Interviewer: The starting design is a 66-residue minibinder: SLSPEEAGRYFDRFAEILRNYRDGRISRSEASREIAEVILEIARHYPGYDEEELRELRRELEEILQ

Its target is an HPt domain-containing protein from Terasakiella: MTDQSEMLEKLKLLRERFTQRLKDTHTEISTWSGNSHITALIEICHKLAGTAGTYGYGELSVEMKTLELQLIDIKDQDLTDEQALTLYKKAEETIKNALK

Computed backbone of the complex, before any changes:
């Protein structure tokens, strides 16, 4: 019963599932305000840096690693809400550009 | 680090393996071995890669071969 188009459709769905994870992540970050989400952003960057390349997002993987390291360097500073928002928006833009 | 176009080639390689299997050009065990080789290439290019995610991807591709 399984044929070539069913197998290839399943492969396409595997890849699209990761793309949907990127969209959901972008949406989540877009709701963030204040300065309390830096640790959560580090975790998102770490996970995307480790997984995105498998699904065809090699540039996103490198960019997320760079951002993860920058965030770790500053996580113990007293960031203003505006400084934190700038970092959230950088992550949003990075994910949005990968989805284009 | 691979470009987006180069990283997309892994999924093209998975698609070619699956087509070869369904066209009878390779056996299921040969297809499974070729998939594992692509997974190892991914792991080499991204040395900090999440090993659990690679295992899950391989498991899902093996399910497609069924």

How do they fit together?

Designer: All structures and outcomes here are computed predictions, and real binding may differ. The binder's first helix lays Phe11, Phe14 and Leu18 against target Leu11. Ile42, in its second helix, meets target Thr54, and the following loop runs past target Gly50 and Gly53. From its third helix, Glu53 and Glu60 form salt bridges with target Arg21 and Arg17, respectively.

Interviewer: What happens with S1W, at the binder's N-terminus, and E53W?

Designer: Predicted binding is much weaker, with no reliable placement. Ser1 only grazes the target, whereas Glu53 pairs with target Arg21 and hydrogen-bonds to target Tyr55. Losing that carboxylate is the likelier cause, though the substitutions are not separated.

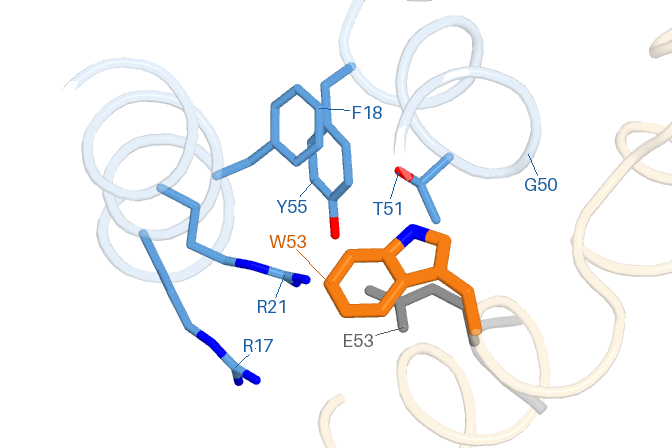
E53W near target Arg21 and Tyr55, with the old side chain gray, the new one orange and target residues blue. Here and below, any dashes link polar atoms that lie close in one sampled model; only those that persist from model to model count as bonds in the text.

Interviewer: What about G48S and Y49M, in the loop?

Designer: The modelled interface improves, making this the running best. Tyr49 only brushes target Gly50, while Met49 rests on target Thr51 and Thr54; position 48 stays in light contact. Flexible methionine may fit the threonine methyl groups better than a rigid ring, although serine could contribute.

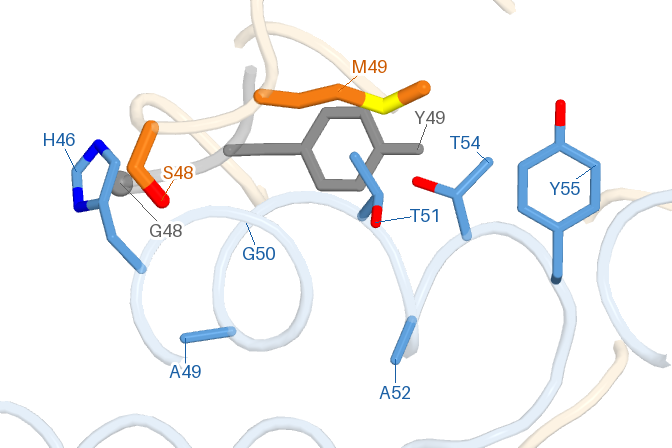
Y49M and G48S near target His46, Gly50, Thr51 and Thr54.

Interviewer: And S1R, L2M, R19Q and I64V?

Designer: This variant is far less likely to bind, by the model, and its position is uncertain. The first two positions have no lasting contacts, but Arg19 lies against target Leu8, and Ile64 against target Met7, Lys10 and Leu11. Shortening those two helical side chains may remove useful packing.

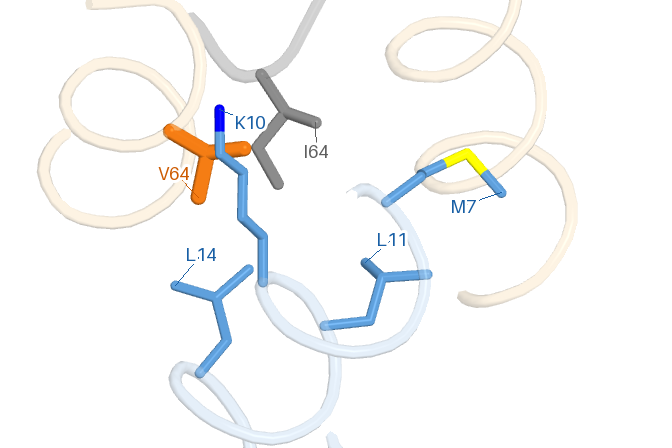
I64V near target Met7, Lys10 and Leu11.

Interviewer: How do Y46E and E60K fare?

Designer: They are predicted to be very damaging, leaving no dependable pose. Tyr46 had covered target Gly53, and Glu60 had paired with target Arg17. Lysine would face another positive charge, a plausible reason for the decline.

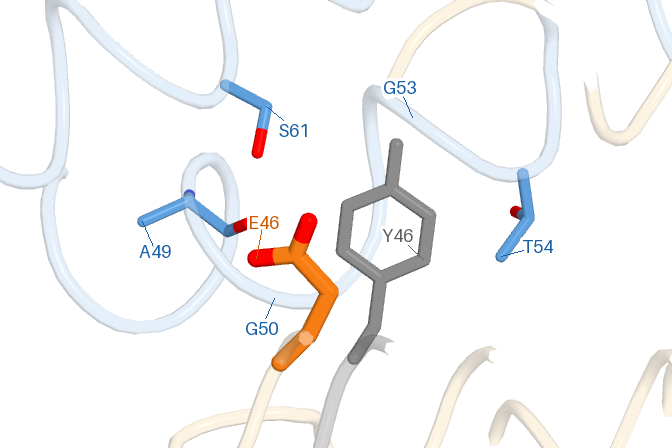
Y46E near target Gly50, Gly53 and Thr54.

Interviewer: What comes of L40A, H45N, Y46E and L57V?

Designer: Predicted binding is much stronger, and all four enter the running best. Position 46 shifts its contact from target Gly53 to Gly50, and position 57 from target Leu14 to Thr54 and Tyr55. Positions 40 and 45, in the second helix, make no persistent contact. Elsewhere, binder Tyr10 reaches target Thr54 and Ser48 hydrogen-bonds to the backbone of target His46. Smaller side chains may let the binder settle differently, but none earns individual credit. Glu46's presence here points to E60K as the previous variant's problem.

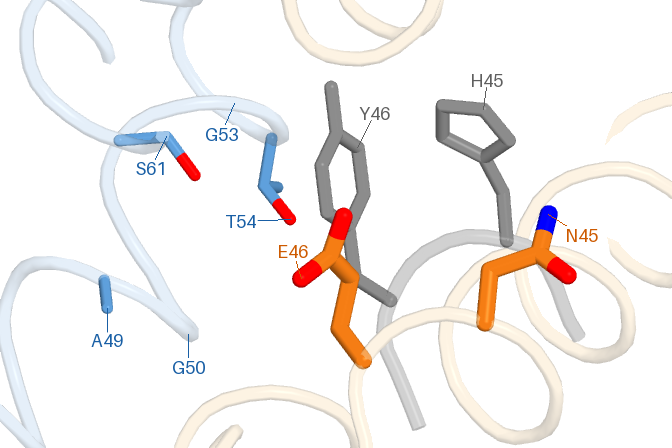
Y46E and H45N near target Gly50, Gly53 and Thr54.

Interviewer: What do M49Y and E60W do?

Designer: The modelled interface deteriorates. Tyr49 gives up methionine's contacts with target Thr51 and Thr54. Trp60 lies against target Leu13, Leu14 and Arg17 and hydrogen-bonds to target Lys10's backbone, but the salt bridge is gone. The added packing apparently cannot repay those losses.

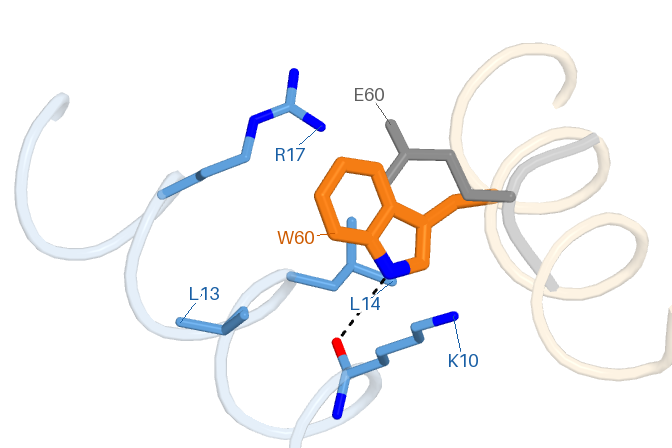
E60W near target Lys10, Leu13, Leu14 and Arg17.

Interviewer: And E41D with E51P, in the second and third helices?

Designer: The pair is predicted to be advantageous and joins the running best. Neither position consistently touches the target, before or after. Binder Tyr10 gains target Gly53 while Leu18 loses target Met7, which does not clearly explain the gain. Proline might steady the start of its helix.

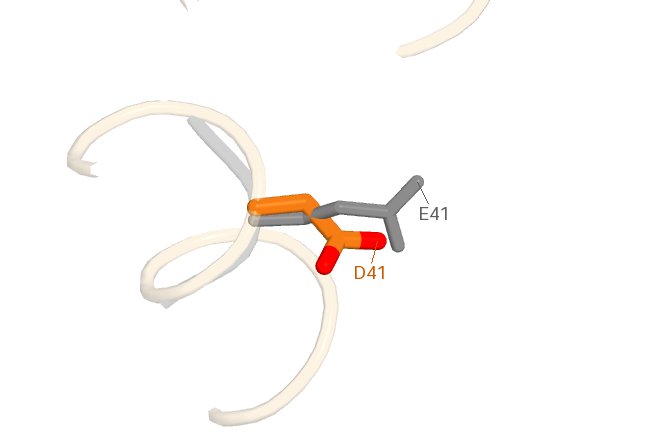
E41D, with no target residue near enough to draw.

Interviewer: What about P4I and R22D, at opposite ends of the first helix?

Designer: Predicted binding is about the same, so the running best stands. Ile4 keeps proline's contacts with target Glu59 and Val62. Asp22 touches target Gln4 and Met7, without the earlier hydrogen bond to Gln4. These edges seem permissive.

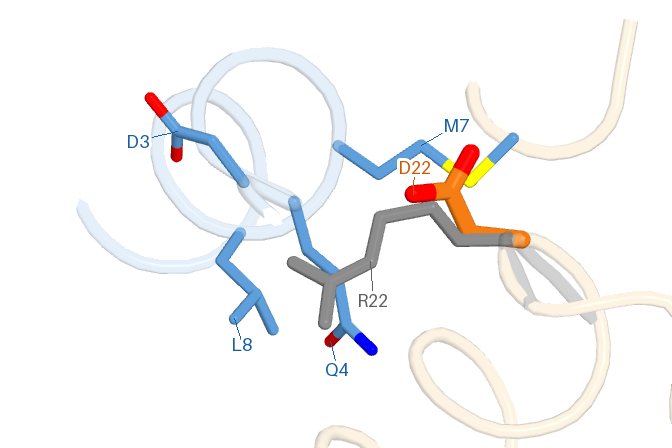
R22D near target Gln4 and Met7.

Interviewer: How about G8L, R19M, R22L and E46K?

Designer: Binding is far less likely, by the model, which finds no convincing arrangement. Gly8 sits close to target Gly53, Gly56 and Gly58, where leucine may not fit. E46K reverses a charge beside target Gly50, and the replaced arginines had touched target Leu8 and Gln4. Any of these could matter.

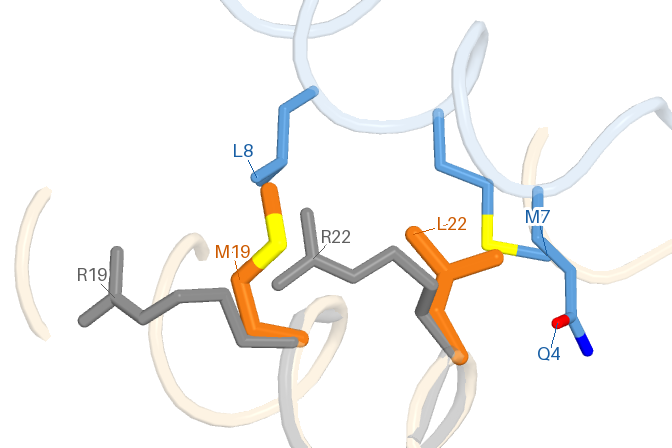
R22L and R19M near target Gln4, Met7 and Leu8, with the variant overlaid on the earlier pose.

Interviewer: What follows from M49T and I64H?

Designer: The modelled interface deteriorates sharply. Thr49 hydrogen-bonds to target Gly50's backbone but no longer reaches target Thr51 or Thr54, and binder Val57 also loses Thr54. His64 retains isoleucine's partners, target Met7 and Lys10. Uncovering the threonines may be costly, as may histidine's greater polarity.

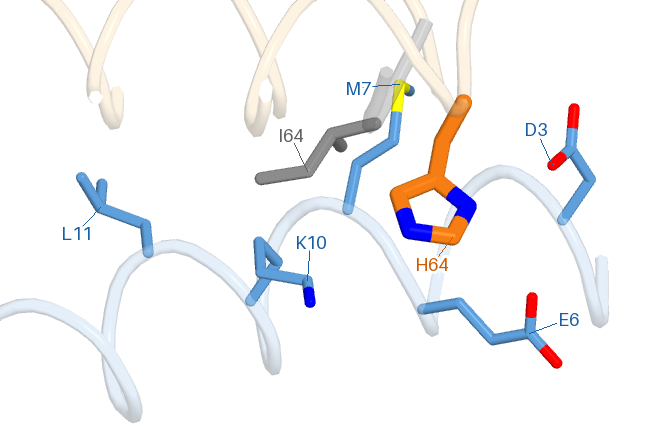
I64H near target Met7 and Lys10.

Interviewer: And A7S with S48G?

Designer: They are predicted to be tolerated, with no clear gain, and are not kept. Position 7, in the first helix, loses target Gly58, and Gly48 lacks serine's hydrogen bonds to the backbone of target His46 and Gly50. Those bonds appear dispensable, or are offset by binder Phe11 gaining target Thr54.

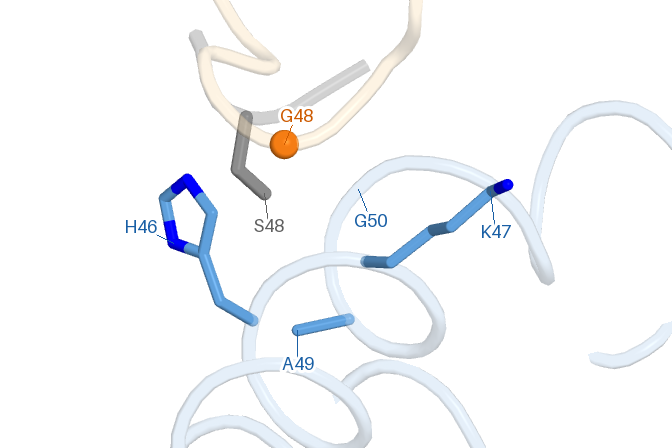
S48G near target His46 and Gly50.

Interviewer: What happens with E46N and M49Y?

Designer: Predicted binding is far weaker, and the binder cannot be placed with confidence. Both original loop residues touch target Gly50, and Met49 also spans target Thr51 and Thr54. This fits tyrosine being a poorer match at 49, though losing Glu46 may contribute.

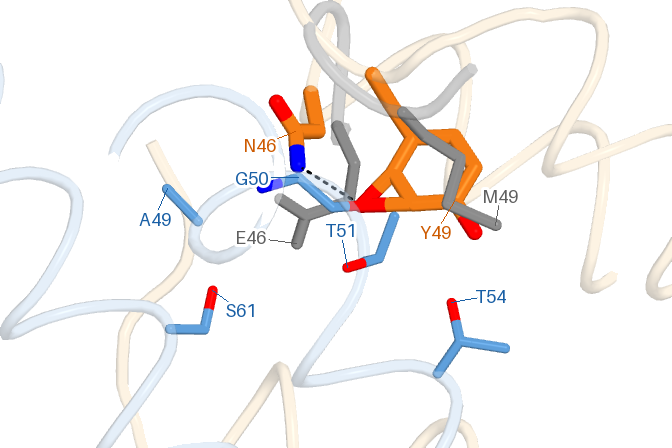
M49Y and E46N near target Gly50, Thr51 and Thr54.

Interviewer: What about F11E and A15L, in the first helix?

Designer: Together they are predicted to be severely damaging, with no trustworthy pose. Phe11 nestles among target Leu11, Arg15, Tyr55 and Gly56, where glutamate would replace a broad nonpolar face with a charge. Ala15 only skims target Leu8 and Leu11, and leucine might crowd them.

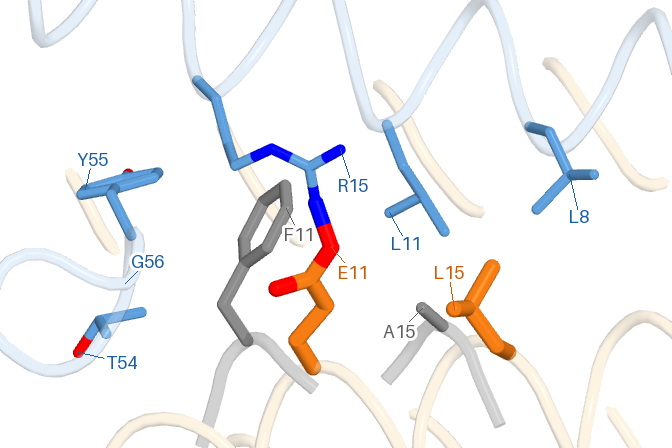
F11E and A15L near target Leu8, Leu11, Arg15 and Tyr55.

Interviewer: How do Y10S and E60D compare?

Designer: The modelled interface deteriorates greatly. Ser10 loses most of tyrosine's contact with target Gly53 and Thr54, and binder Ile42 and Met49 also leave Thr54. Asp60 keeps the salt bridge to target Arg17 and touches target Leu14. The missing ring is the more obvious suspect, although a shorter acid could shift the binder.

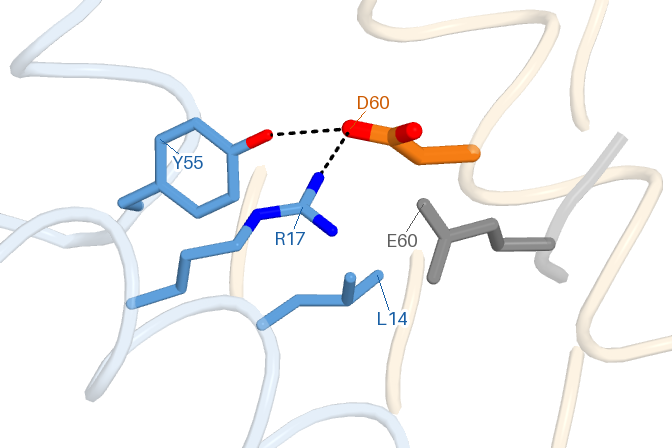
E60D near target Leu14 and Arg17.

Interviewer: And L18M with E53D?

Designer: By the model, this variant is much less likely to bind. Position 18 trades target Leu11 for Met7. Asp53 pairs with target Lys47, abandoning target Arg21 and Tyr55, and the loop's contacts rearrange. Aspartate, one carbon shorter, may be unable to reach glutamate's partners.

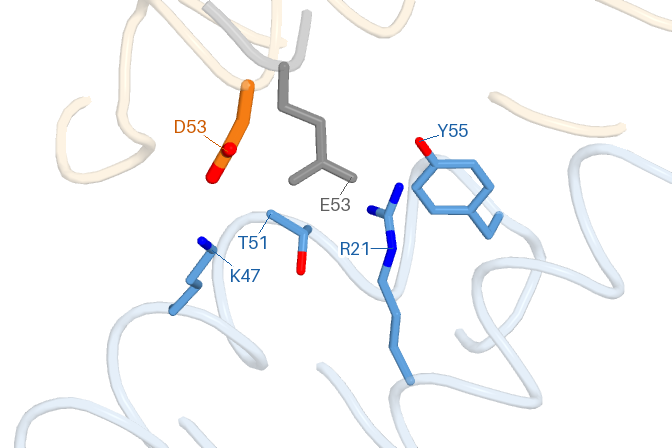
E53D near target Arg21, Lys47 and Tyr55.

Interviewer: What do Y10N, F11I, A15S and V57L give?

Designer: Much weaker predicted binding, without a credible pose. Both aromatic rings over the target stretch from Gly53 to Gly56 disappear, Val57 grows beside target Thr54 and Tyr55, and position 15 turns polar near the target's leucines. Lost aromatic packing is a reasonable guess.

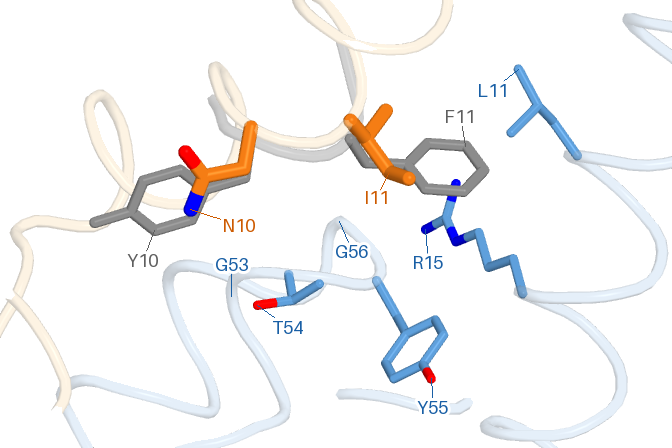
F11I and Y10N near target Leu11, Arg15, Thr54 and Tyr55.

Interviewer: What about E46D and E53D?

Designer: The pair is predicted to be highly damaging, leaving the placement unresolved. Glu46 had reached target Gly50, and Glu53 target Arg21 and Tyr55. Both charges survive, suggesting that side-chain length and geometry matter.

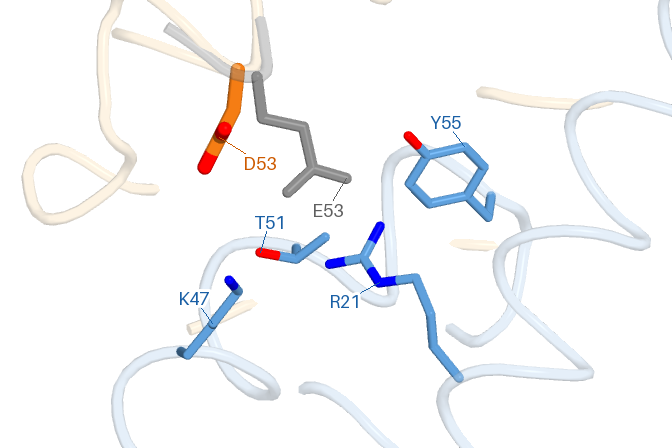
E53D near target Arg21, Lys47 and Tyr55, with the variant overlaid on the earlier pose.

Interviewer: And E46G with E60M?

Designer: Predicted binding is far weaker, and no reliable complex emerges. Glycine removes the side chain beside target Gly50 and may loosen the loop, while methionine cannot form the salt bridge with target Arg17. Either could be responsible.

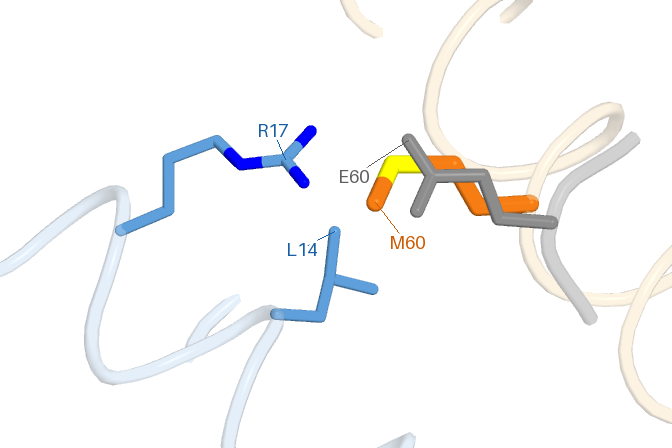
E60M near target Leu14 and Arg17.

Interviewer: Which design is best overall?

Designer: The variant carrying L40A, E41D, H45N, Y46E, G48S, Y49M, E51P and L57V: SLSPEEAGRYFDRFAEILRNYRDGRISRSEASREIAEVIADIARNEPSMDPEELREVRRELEEILQ

Its predicted binding is much stronger than the starting design's, and its interface is confidently modelled.

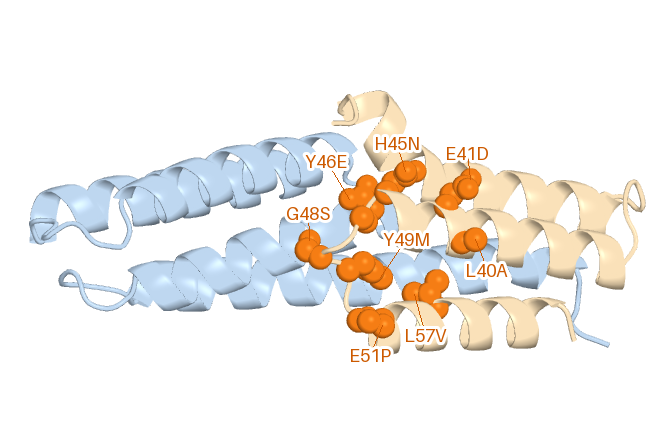
The final complex, with the target pale blue, the binder pale orange and side chains that differ from the start as orange spheres.

Interviewer: What does this target want from a binder?

Designer: Substitutions come in groups, so individual preferences are inferences. The predictions favor covering the target's Gly50 to Gly56 stretch with aromatic binder residues at 10 and 11, flexible methionine at 49 and compact valine at 57, supported by Ile42 and Glu46. Binder Phe14, Leu18, Tyr21 and Ile64 add nonpolar packing around target Met7 and Leu11. Glutamates at binder positions 53 and 60 are favored for reaching target Arg21 and Arg17.

Binder positions 4, 7, 22 and 48 appear more forgiving. The predictions argue against shortening, neutralizing or reversing the interface glutamates, removing the rings at 10 and 11, putting tyrosine or threonine at 49 and, more tentatively, adding bulk at 8 or 15.